Designing an antibody Fv against Clostridium FliW

The target is the flagellar assembly factor FliW from Clostridium, or possibly one domain of it. The site centres on a short acidic helix and the largely hydrophobic strand that follows it, with loops on either side.

The target sequence is: MKVTFKKGLPGLDEYKDYEIQEIEGGEEFKLLQCNEKKELGLVIISPFQVEKEYEIKITDEIIKNLSITSPEDVLVYSTVTLNSDPKKITANLRAPILINVHTGLAEQLITENEKYKIKHPIFKG

The starting antibody is: VH: QVQLVQSGAEVKKPGASVKVSCKAFGYDFTKYAIHWVRQAPGQGLEWVGWIRPINGQINYAQKFQGRVTMTRDTSISTAYMELSRLRSDDTAVYYCARRDGEDTGLRIWGQGTMVTVSS VL: DIQMTQSPSSVSASVGDRVTIACRASESIRKFLNWYQQRPGKAPQLLIYAASNLASGVPSRFSGSGSGTDFTLTINSLQPEDFATYYCQQSLVFTRTFGGGTKLEIK

Predicted starting complex, target first:
Amino acid sequence: MKVTFKKGLPGLDEYKDYEIQEIEGGEEFKLLQCNEKKELGLVIISPFQVEKEYEIKITDEIIKNLSITSPEDVLVYSTVTLNSDPKKITANLRAPILINVHTGLAEQLITENEKYKIKHPIFKG
Amino acid sequence: QVQLVQSGAEVKKPGASVKVSCKAFGYDFTKYAIHWVRQAPGQGLEWVGWIRPINGQINYAQKFQGRVTMTRDTSISTAYMELSRLRSDDTAVYYCARRDGEDTGLRIWGQGTMVTVSS
Amino acid sequence: DIQMTQSPSSVSASVGDRVTIACRASESIRKFLNWYQQRPGKAPQLLIYAASNLASGVPSRFSGSGSGTDFTLTINSLQPEDFATYYCQQSLVFTRTFGGGTKLEIK
């Protein structure tokens, strides 16, 4: 799936074109691969697989920026910080990536819900 | 032709679980979310939740949090809804549905699955 | 969850009448409102999406209006096949909600 971040990702503003790819051996994990720089890729996971009650509010600004016509157009991922100890692998639930599945437009936003952490453990159950 | 076909009727006792299937035909199953909507006899429509097949993204109505689990198997184009700790007021017809094209509402509906919970 | 309130809960009308059904949201849902028709023993059928757009194949006697919190469905010349239950549904947020329904009965 091709993905375009018009504003780039925070800290990576110059790179806008990505592709979501499968990762061997991890069905729940995907790779967000930068098309403009081969060594740049982010591991991502659905936050709903980490926190079943995960909530996000889609603001008017997001609807406009991503050309959203329905909330179900919005695919949600969280970035993953890997660790050699599986219990230390974390997902950034504070800053989800939102993708319009029909246009491929994407944006990373920071949620207002303070219960969501940048380093949320994935494998604590 | 686009079609959603659900599993057959079920009779369950209070405290049991039920798993309803919804098999998709005539389209790329990963392109559209599957919604679950229920209707108790003589009552209105109640949205239960949805699942996006491509990555398993889910959202549940608050009422069903902790009792519902939605899953899918993309290799057989099938979505599932499992409801646990059943009680008599879970007796209802359970529908799966999806939107179609630019319509923002649910245009394509399964035939419904009657789940009866009685002692 | 966003609360959706429909009124009336039922209405009796004759063929040829104009019928109006109201739907109110507990907070602004902009134009993210859908209307469904459900005939007895059948699955619901989409009538209107995004407050005012007719779904494909829906007769022009049906119309929807409103934005924000207050919405209406209007049937301008009631036909025998229109005797059914009508539901509104908000689709602004992931967690959708339906209104309680309005049963339209023949007088």

HC and LC mark residues of the binder's heavy and light chains, and unmarked residues belong to FliW. Numbering runs sequentially along each chain, with no antibody scheme applied. All structures and binding outcomes here are computed, not measured. Each round mutates the working design, meaning the best one so far.

In round 1, LC Ser91 grazes Pro71, while LC Phe94, also in CDR-L3, rests against Ile56, Ile58, Pro71, Val74 and Val76. Does LC p.Ser91Thr + LC p.Phe94Asp make this a weaker binder?

Yes, it is predicted to be weaker, and the start remains the working design. No reliable bound arrangement emerges. Putting a charge into a hydrophobic patch is the likely problem, though the two mutations are not tested separately.

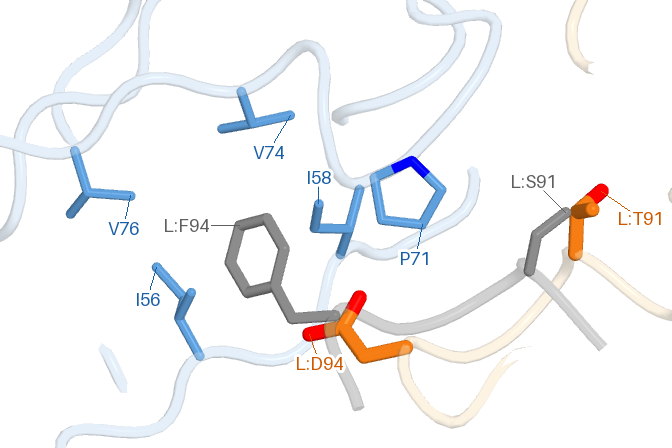
LC p.Ser91Thr + LC p.Phe94Asp, with old side chains in gray, new ones in orange, and FliW Ile56, Ile58, Pro71, Val74 and Val76 in blue. The close-ups each come from a single predicted structure, whose polar contacts are dashed; only those that persist from model to model count as bonds in the text.

In round 2, HC Gln57 of CDR-H2 touches Phe48 and Val76 and hydrogen-bonds to the strand backbone at Val74 and Val76. How does HC p.Gln57Leu rate as a modification?

Harmful, by prediction, so it is dropped. The variant cannot be placed on FliW with confidence. Leucine is similar in size but has no amide, which suggests that the backbone hydrogen bonds matter.

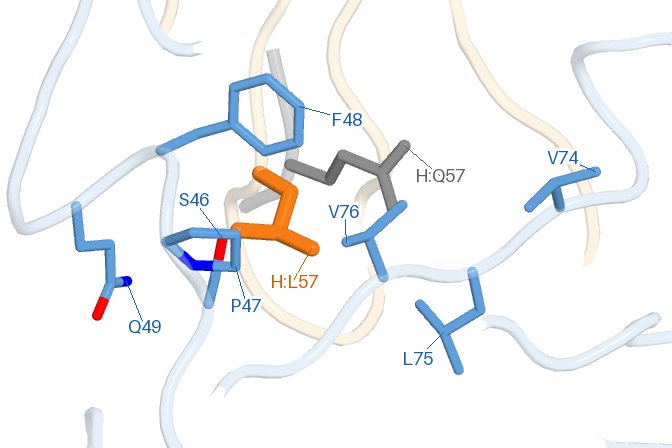
HC p.Gln57Leu laid onto the earlier design's pose, near FliW Phe48, Val74, Leu75 and Val76.

In round 3, HC Arg99 of CDR-H3 lies against Glu72, forms salt bridges with Glu72 and Asp73, and hydrogen-bonds to His102. Is HC p.Arg99His worth synthesizing for tighter binding?

No, it is expected to bind worse, and arginine stays. The variant's position on the target is uncertain. Histidine is shorter and mostly uncharged, so it probably cannot pair with the acidic helix as arginine does.

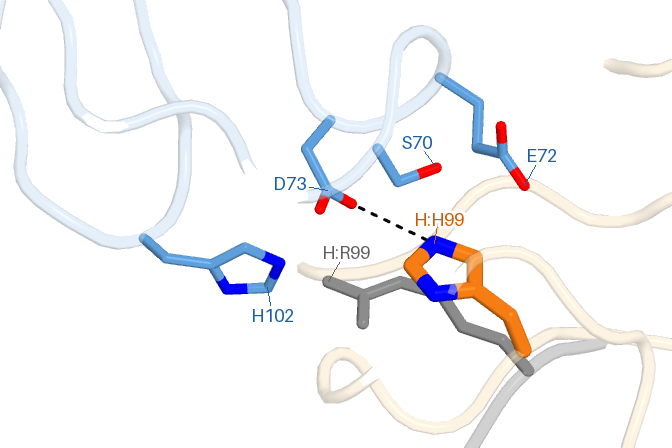
HC p.Arg99His with FliW Ser70, Glu72, Asp73 and His102.

Round 4 involves the same salt-bridging arginine and HC Asn55 of CDR-H2, which leans on Leu75 and Tyr77. Does HC p.Asn55Gln + HC p.Arg99Gly leave binding intact?

No, it impairs predicted binding, and neither mutation is kept. There is no dependable complex to inspect. Losing the arginine's charge would fit round 3, but the longer amide at HC position 55 may also contribute.

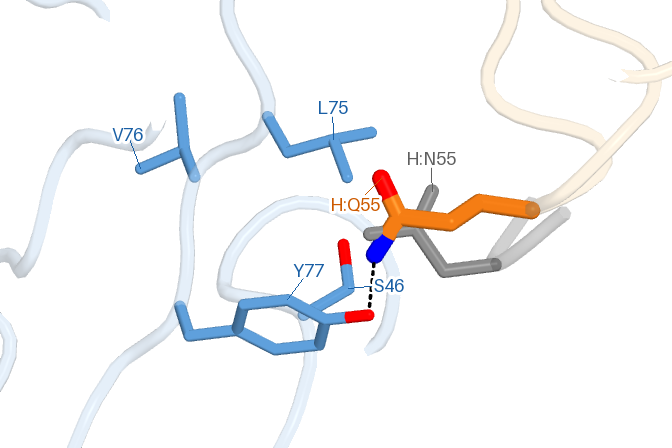
HC p.Asn55Gln with FliW Ser46, Leu75, Val76 and Tyr77.

In round 5, LC Val93 of CDR-L3 only brushes Pro71. Might LC p.Val93Gly weaken the binder?

It is predicted to be stronger, in fact, and becomes the working design. The glycine lightly touches Ile58, Pro71 and Glu72. Elsewhere, HC Ala33 and HC His35 settle against Glu72 and HC Ile54 meets Leu75, while LC Phe94 loses its contact with Pro71. A smaller, more flexible residue may let the whole Fv seat itself better.

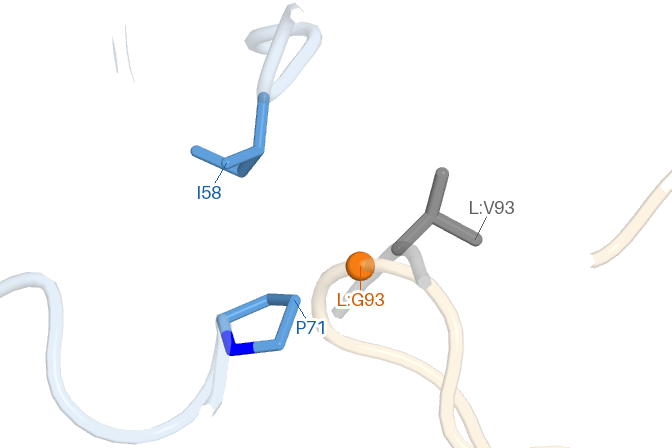
LC p.Val93Gly with FliW Ile58 and Pro71.

In round 6, HC His35 of CDR-H1 sits against Glu72 and hydrogen-bonds to it. How would you rate the effect of HC p.His35Phe?

Very harmful, according to the prediction, so histidine is retained. No convincing binding mode is found. Phenylalanine offers a larger ring with no hydrogen-bond donor, and may crowd the carboxylate while depriving it of a partner.

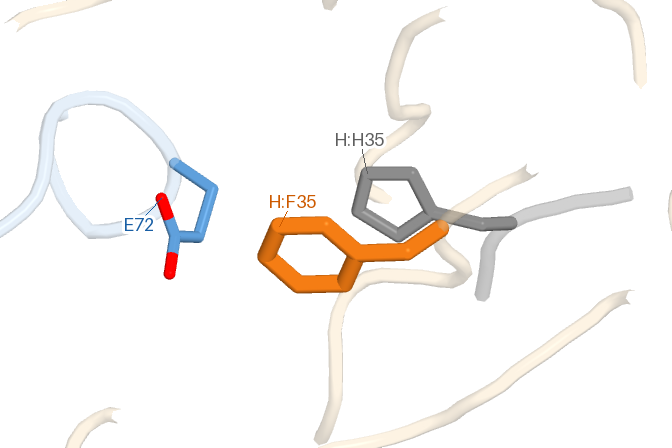
HC p.His35Phe with FliW Glu72.

In round 7, HC Asn55 contacts Ser46, Leu75 and Tyr77 and hydrogen-bonds to the Val76 backbone, while its CDR-H2 neighbour HC Ile58 touches Lys52. If the goal is tighter binding, is HC p.Asn55Arg + HC p.Ile58Phe worth making?

No, its computed binding is far worse, and the pair is discarded. The new contacts cannot be assigned reliably. Both replacements are bulkier and could crowd the loop against FliW, but neither can be singled out.

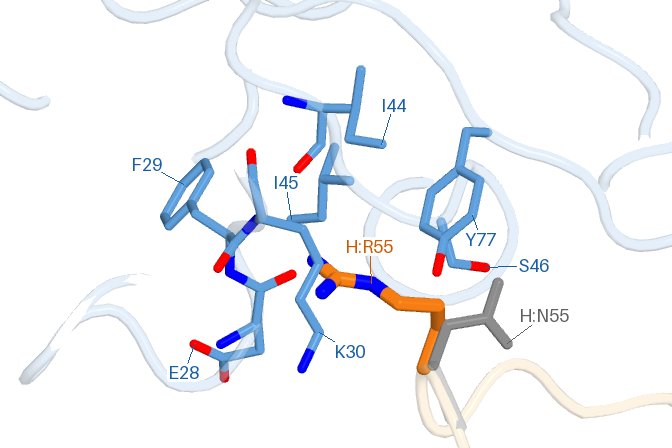
HC p.Asn55Arg laid onto the earlier design's pose, near FliW Glu28, Phe29, Lys30, Ser46 and Tyr77.

In round 8, HC Gln57 touches Phe48 and Val76 and hydrogen-bonds to the Val76 backbone. Does binding survive HC p.Gln57Phe?

No, modelled binding is severely impaired, and glutamine stays. The Fv finds no well-defined placement. As with leucine, a nonpolar side chain apparently cannot make up for the lost backbone bonding, even among hydrophobic neighbours.

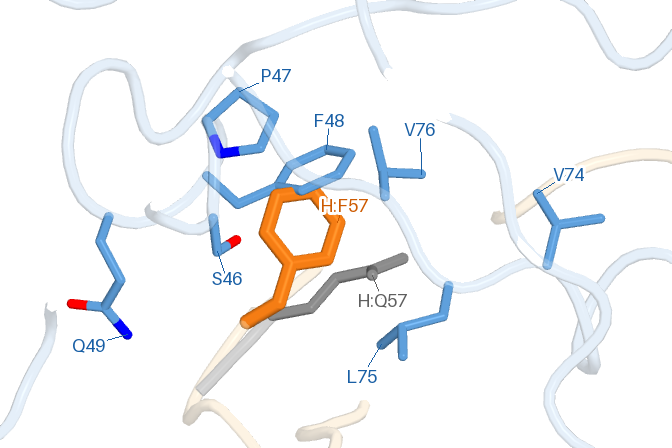
HC p.Gln57Phe laid onto the earlier design's pose, near FliW Phe48, Val74, Leu75 and Val76.

In round 9, LC Arg96 of CDR-L3 forms a salt bridge with Glu72. Would LC p.Arg96Asn give a weaker binder?

Yes, a weaker one is predicted, and the working design stands. Asparagine makes no consistent contact with FliW. HC Arg52 now touches Asp73 and LC Glu27 pairs with Lys57, but HC Ala33 and HC His35 no longer press against Glu72, and HC Asn55 loses its bond to the Val76 backbone. The original salt bridge probably helps hold Glu72 against the heavy chain.

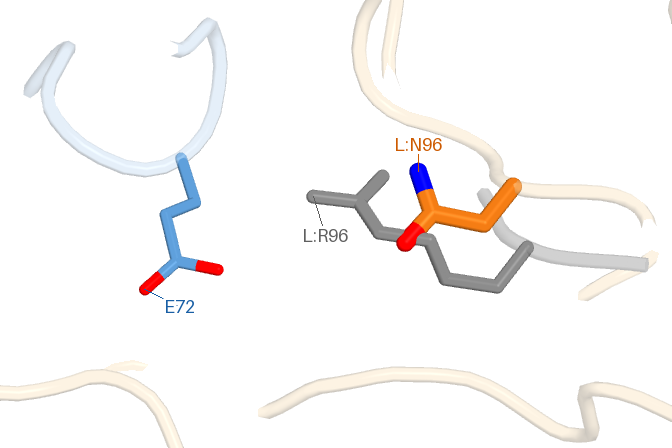
LC p.Arg96Asn with FliW Glu72.

In round 10, HC Arg52 and HC Ile54 of CDR-H2 both rest on Leu75, and the arginine hydrogen-bonds to the Glu72 backbone. How does HC p.Arg52Leu + HC p.Ile54Tyr rate?

Highly beneficial, by prediction, and both mutations enter the working design. Leucine keeps the Leu75 contact, and tyrosine spans Met1, Leu75 and Val101. HC Lys31 now touches Val101 and bonds through its backbone to His102, and HC Arg99 reaches Ser70. In exchange, HC Asn55 releases Ser46 and the Val76 backbone, and HC Gly56 loses a backbone hydrogen bond to Gln49. Fuller coverage of the hydrophobic surface plausibly outweighs these losses, although each mutation's share is unknown.

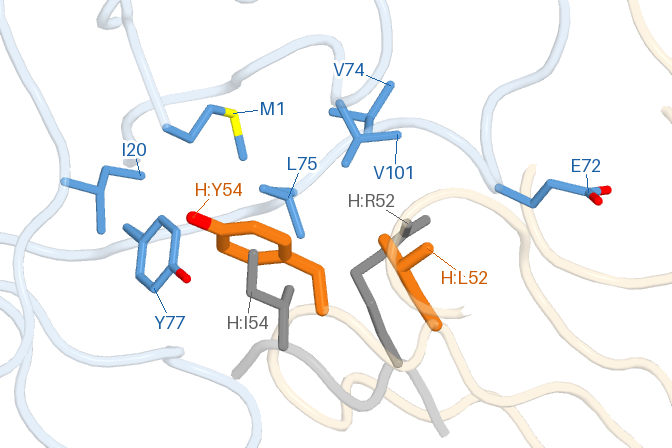
HC p.Arg52Leu + HC p.Ile54Tyr with FliW Met1, Ile20, Glu72, Leu75 and Val101.

In round 11, HC Ala33 of CDR-H1 lies against Glu72. Does HC p.Ala33Asn merit synthesis as a route to tighter binding?

Probably not, since predicted binding is about the same, and alanine stays. Asparagine keeps the contact and adds a hydrogen bond to the Glu72 backbone. However, packing is lost between HC His35 and Glu72, HC Tyr54 and Val101, and HC Arg99 and Ser70. The gain and losses may simply cancel.

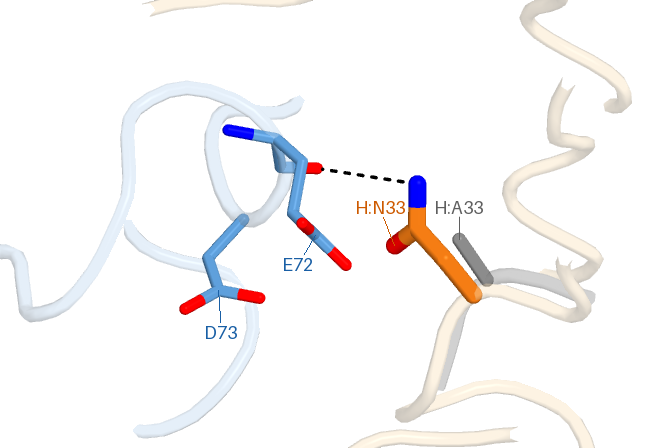
HC p.Ala33Asn with FliW Glu72 and Asp73.

In round 12, HC Gly101 of CDR-H3 makes only glancing contact with Thr69. Does HC p.Gly101Pro leave binding intact?

Yes, and it improves the prediction, so proline joins the working design. Its backbone hydrogen-bonds to Thr69. Proline restricts backbone motion and may hold the loop in a shape that presents its carbonyl to the target.

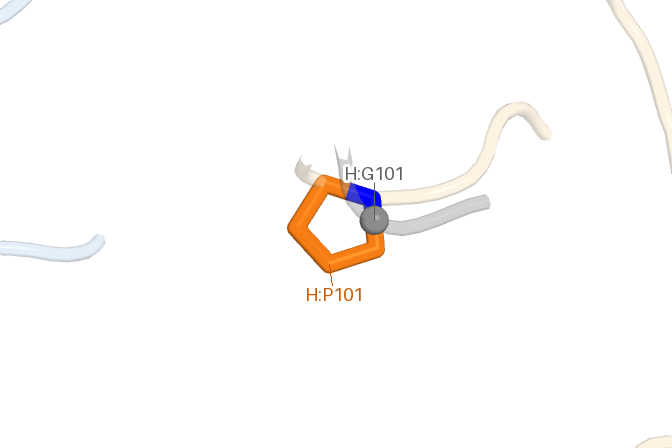
HC p.Gly101Pro, with no FliW residue close enough to be drawn.

In round 13, HC Tyr32 of CDR-H1 leans on His102, and HC Tyr54 covers Met1, Leu75 and Val101. Is the binder any weaker with HC p.Tyr32Gln + HC p.Tyr54Ile?

Yes, it is computed to be far weaker, and both tyrosines stay. Glutamine hydrogen-bonds to His102, but isoleucine reaches only Leu75. HC Lys31 loses its backbone bond to His102, and HC Gln57 its contact with Leu75. Reduced aromatic coverage is a likely cause. That agrees with round 10, though neither round isolates HC Tyr54.

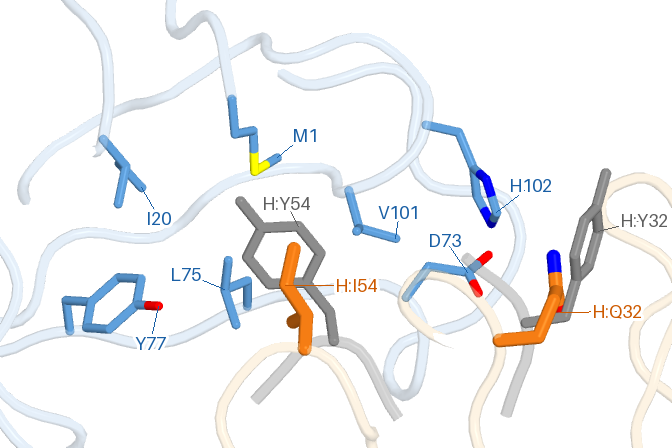
HC p.Tyr32Gln + HC p.Tyr54Ile with FliW Met1, Leu75, Val101 and His102.

In round 14, HC Gln57 touches Phe48 and Leu75 and hydrogen-bonds to the backbone of Val74 and Val76. What rating does HC p.Gln57Val deserve?

It is predicted to be very harmful and is set aside. No trustworthy bound structure results. Valine is short and branched, and like leucine and phenylalanine it has no polar group, again suggesting that the amide is what counts.

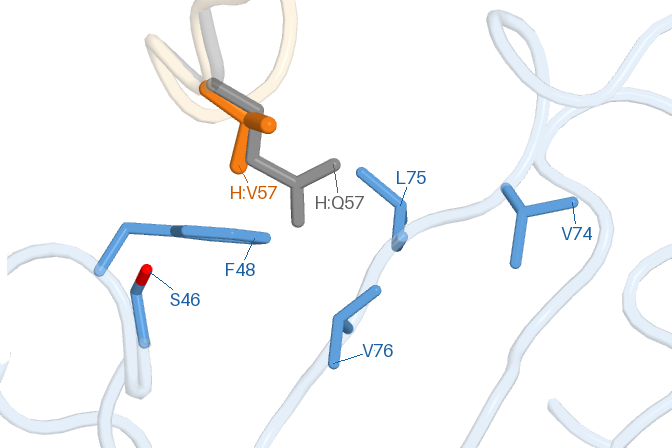
HC p.Gln57Val laid onto the earlier design's pose, near FliW Phe48, Val74, Leu75 and Val76.

The best design overall is that of round 12, which carries LC p.Val93Gly + HC p.Arg52Leu + HC p.Ile54Tyr + HC p.Gly101Pro. Its interface is modelled with confidence, and its predicted binding is far better than that of the start.

Its sequence is: VH: QVQLVQSGAEVKKPGASVKVSCKAFGYDFTKYAIHWVRQAPGQGLEWVGWILPYNGQINYAQKFQGRVTMTRDTSISTAYMELSRLRSDDTAVYYCARRDPEDTGLRIWGQGTMVTVSS VL: DIQMTQSPSSVSASVGDRVTIACRASESIRKFLNWYQQRPGKAPQLLIYAASNLASGVPSRFSGSGSGTDFTLTINSLQPEDFATYYCQQSLGFTRTFGGGTKLEIK

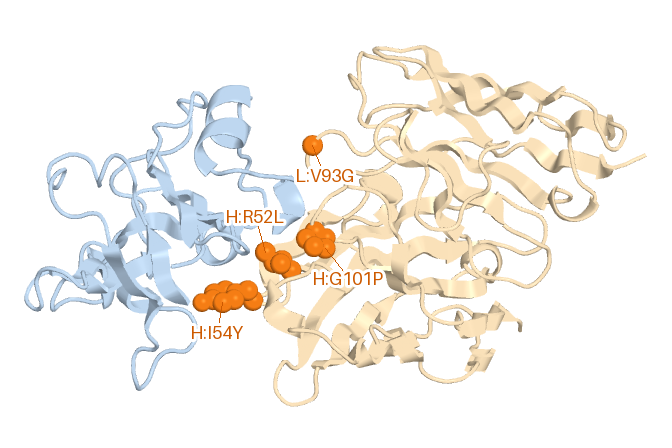
The whole final complex, with FliW in pale blue, the binder in pale orange, and side chains that differ from the start as orange spheres.

What, then, does FliW want from a binder? At the acidic helix, the predictions favor long, positive side chains and a polar partner: HC Arg99 for Glu72 and Asp73, with LC Arg96 and HC His35 also engaging Glu72. Along the strand, they favor the amide of HC Gln57 bonding to the backbone of Val74 and Val76.

On the hydrophobic flanks, they favor LC Phe94 against Ile56, Ile58 and Pro71, and HC Leu52 with HC Tyr54 around Leu75, along with HC Tyr32 beside His102, although this evidence comes from paired mutations. LC Gly93 and HC Pro101 each improve predicted binding, probably through loop shape.

The predictions argue against removing the charged or polar partners of Glu72, making HC position 57 nonpolar, and, less certainly, putting an acid at LC position 94 or enlarging HC positions 55 and 58 together. An extra hydrogen bond, as at HC position 33, need not help when nearby packing is lost.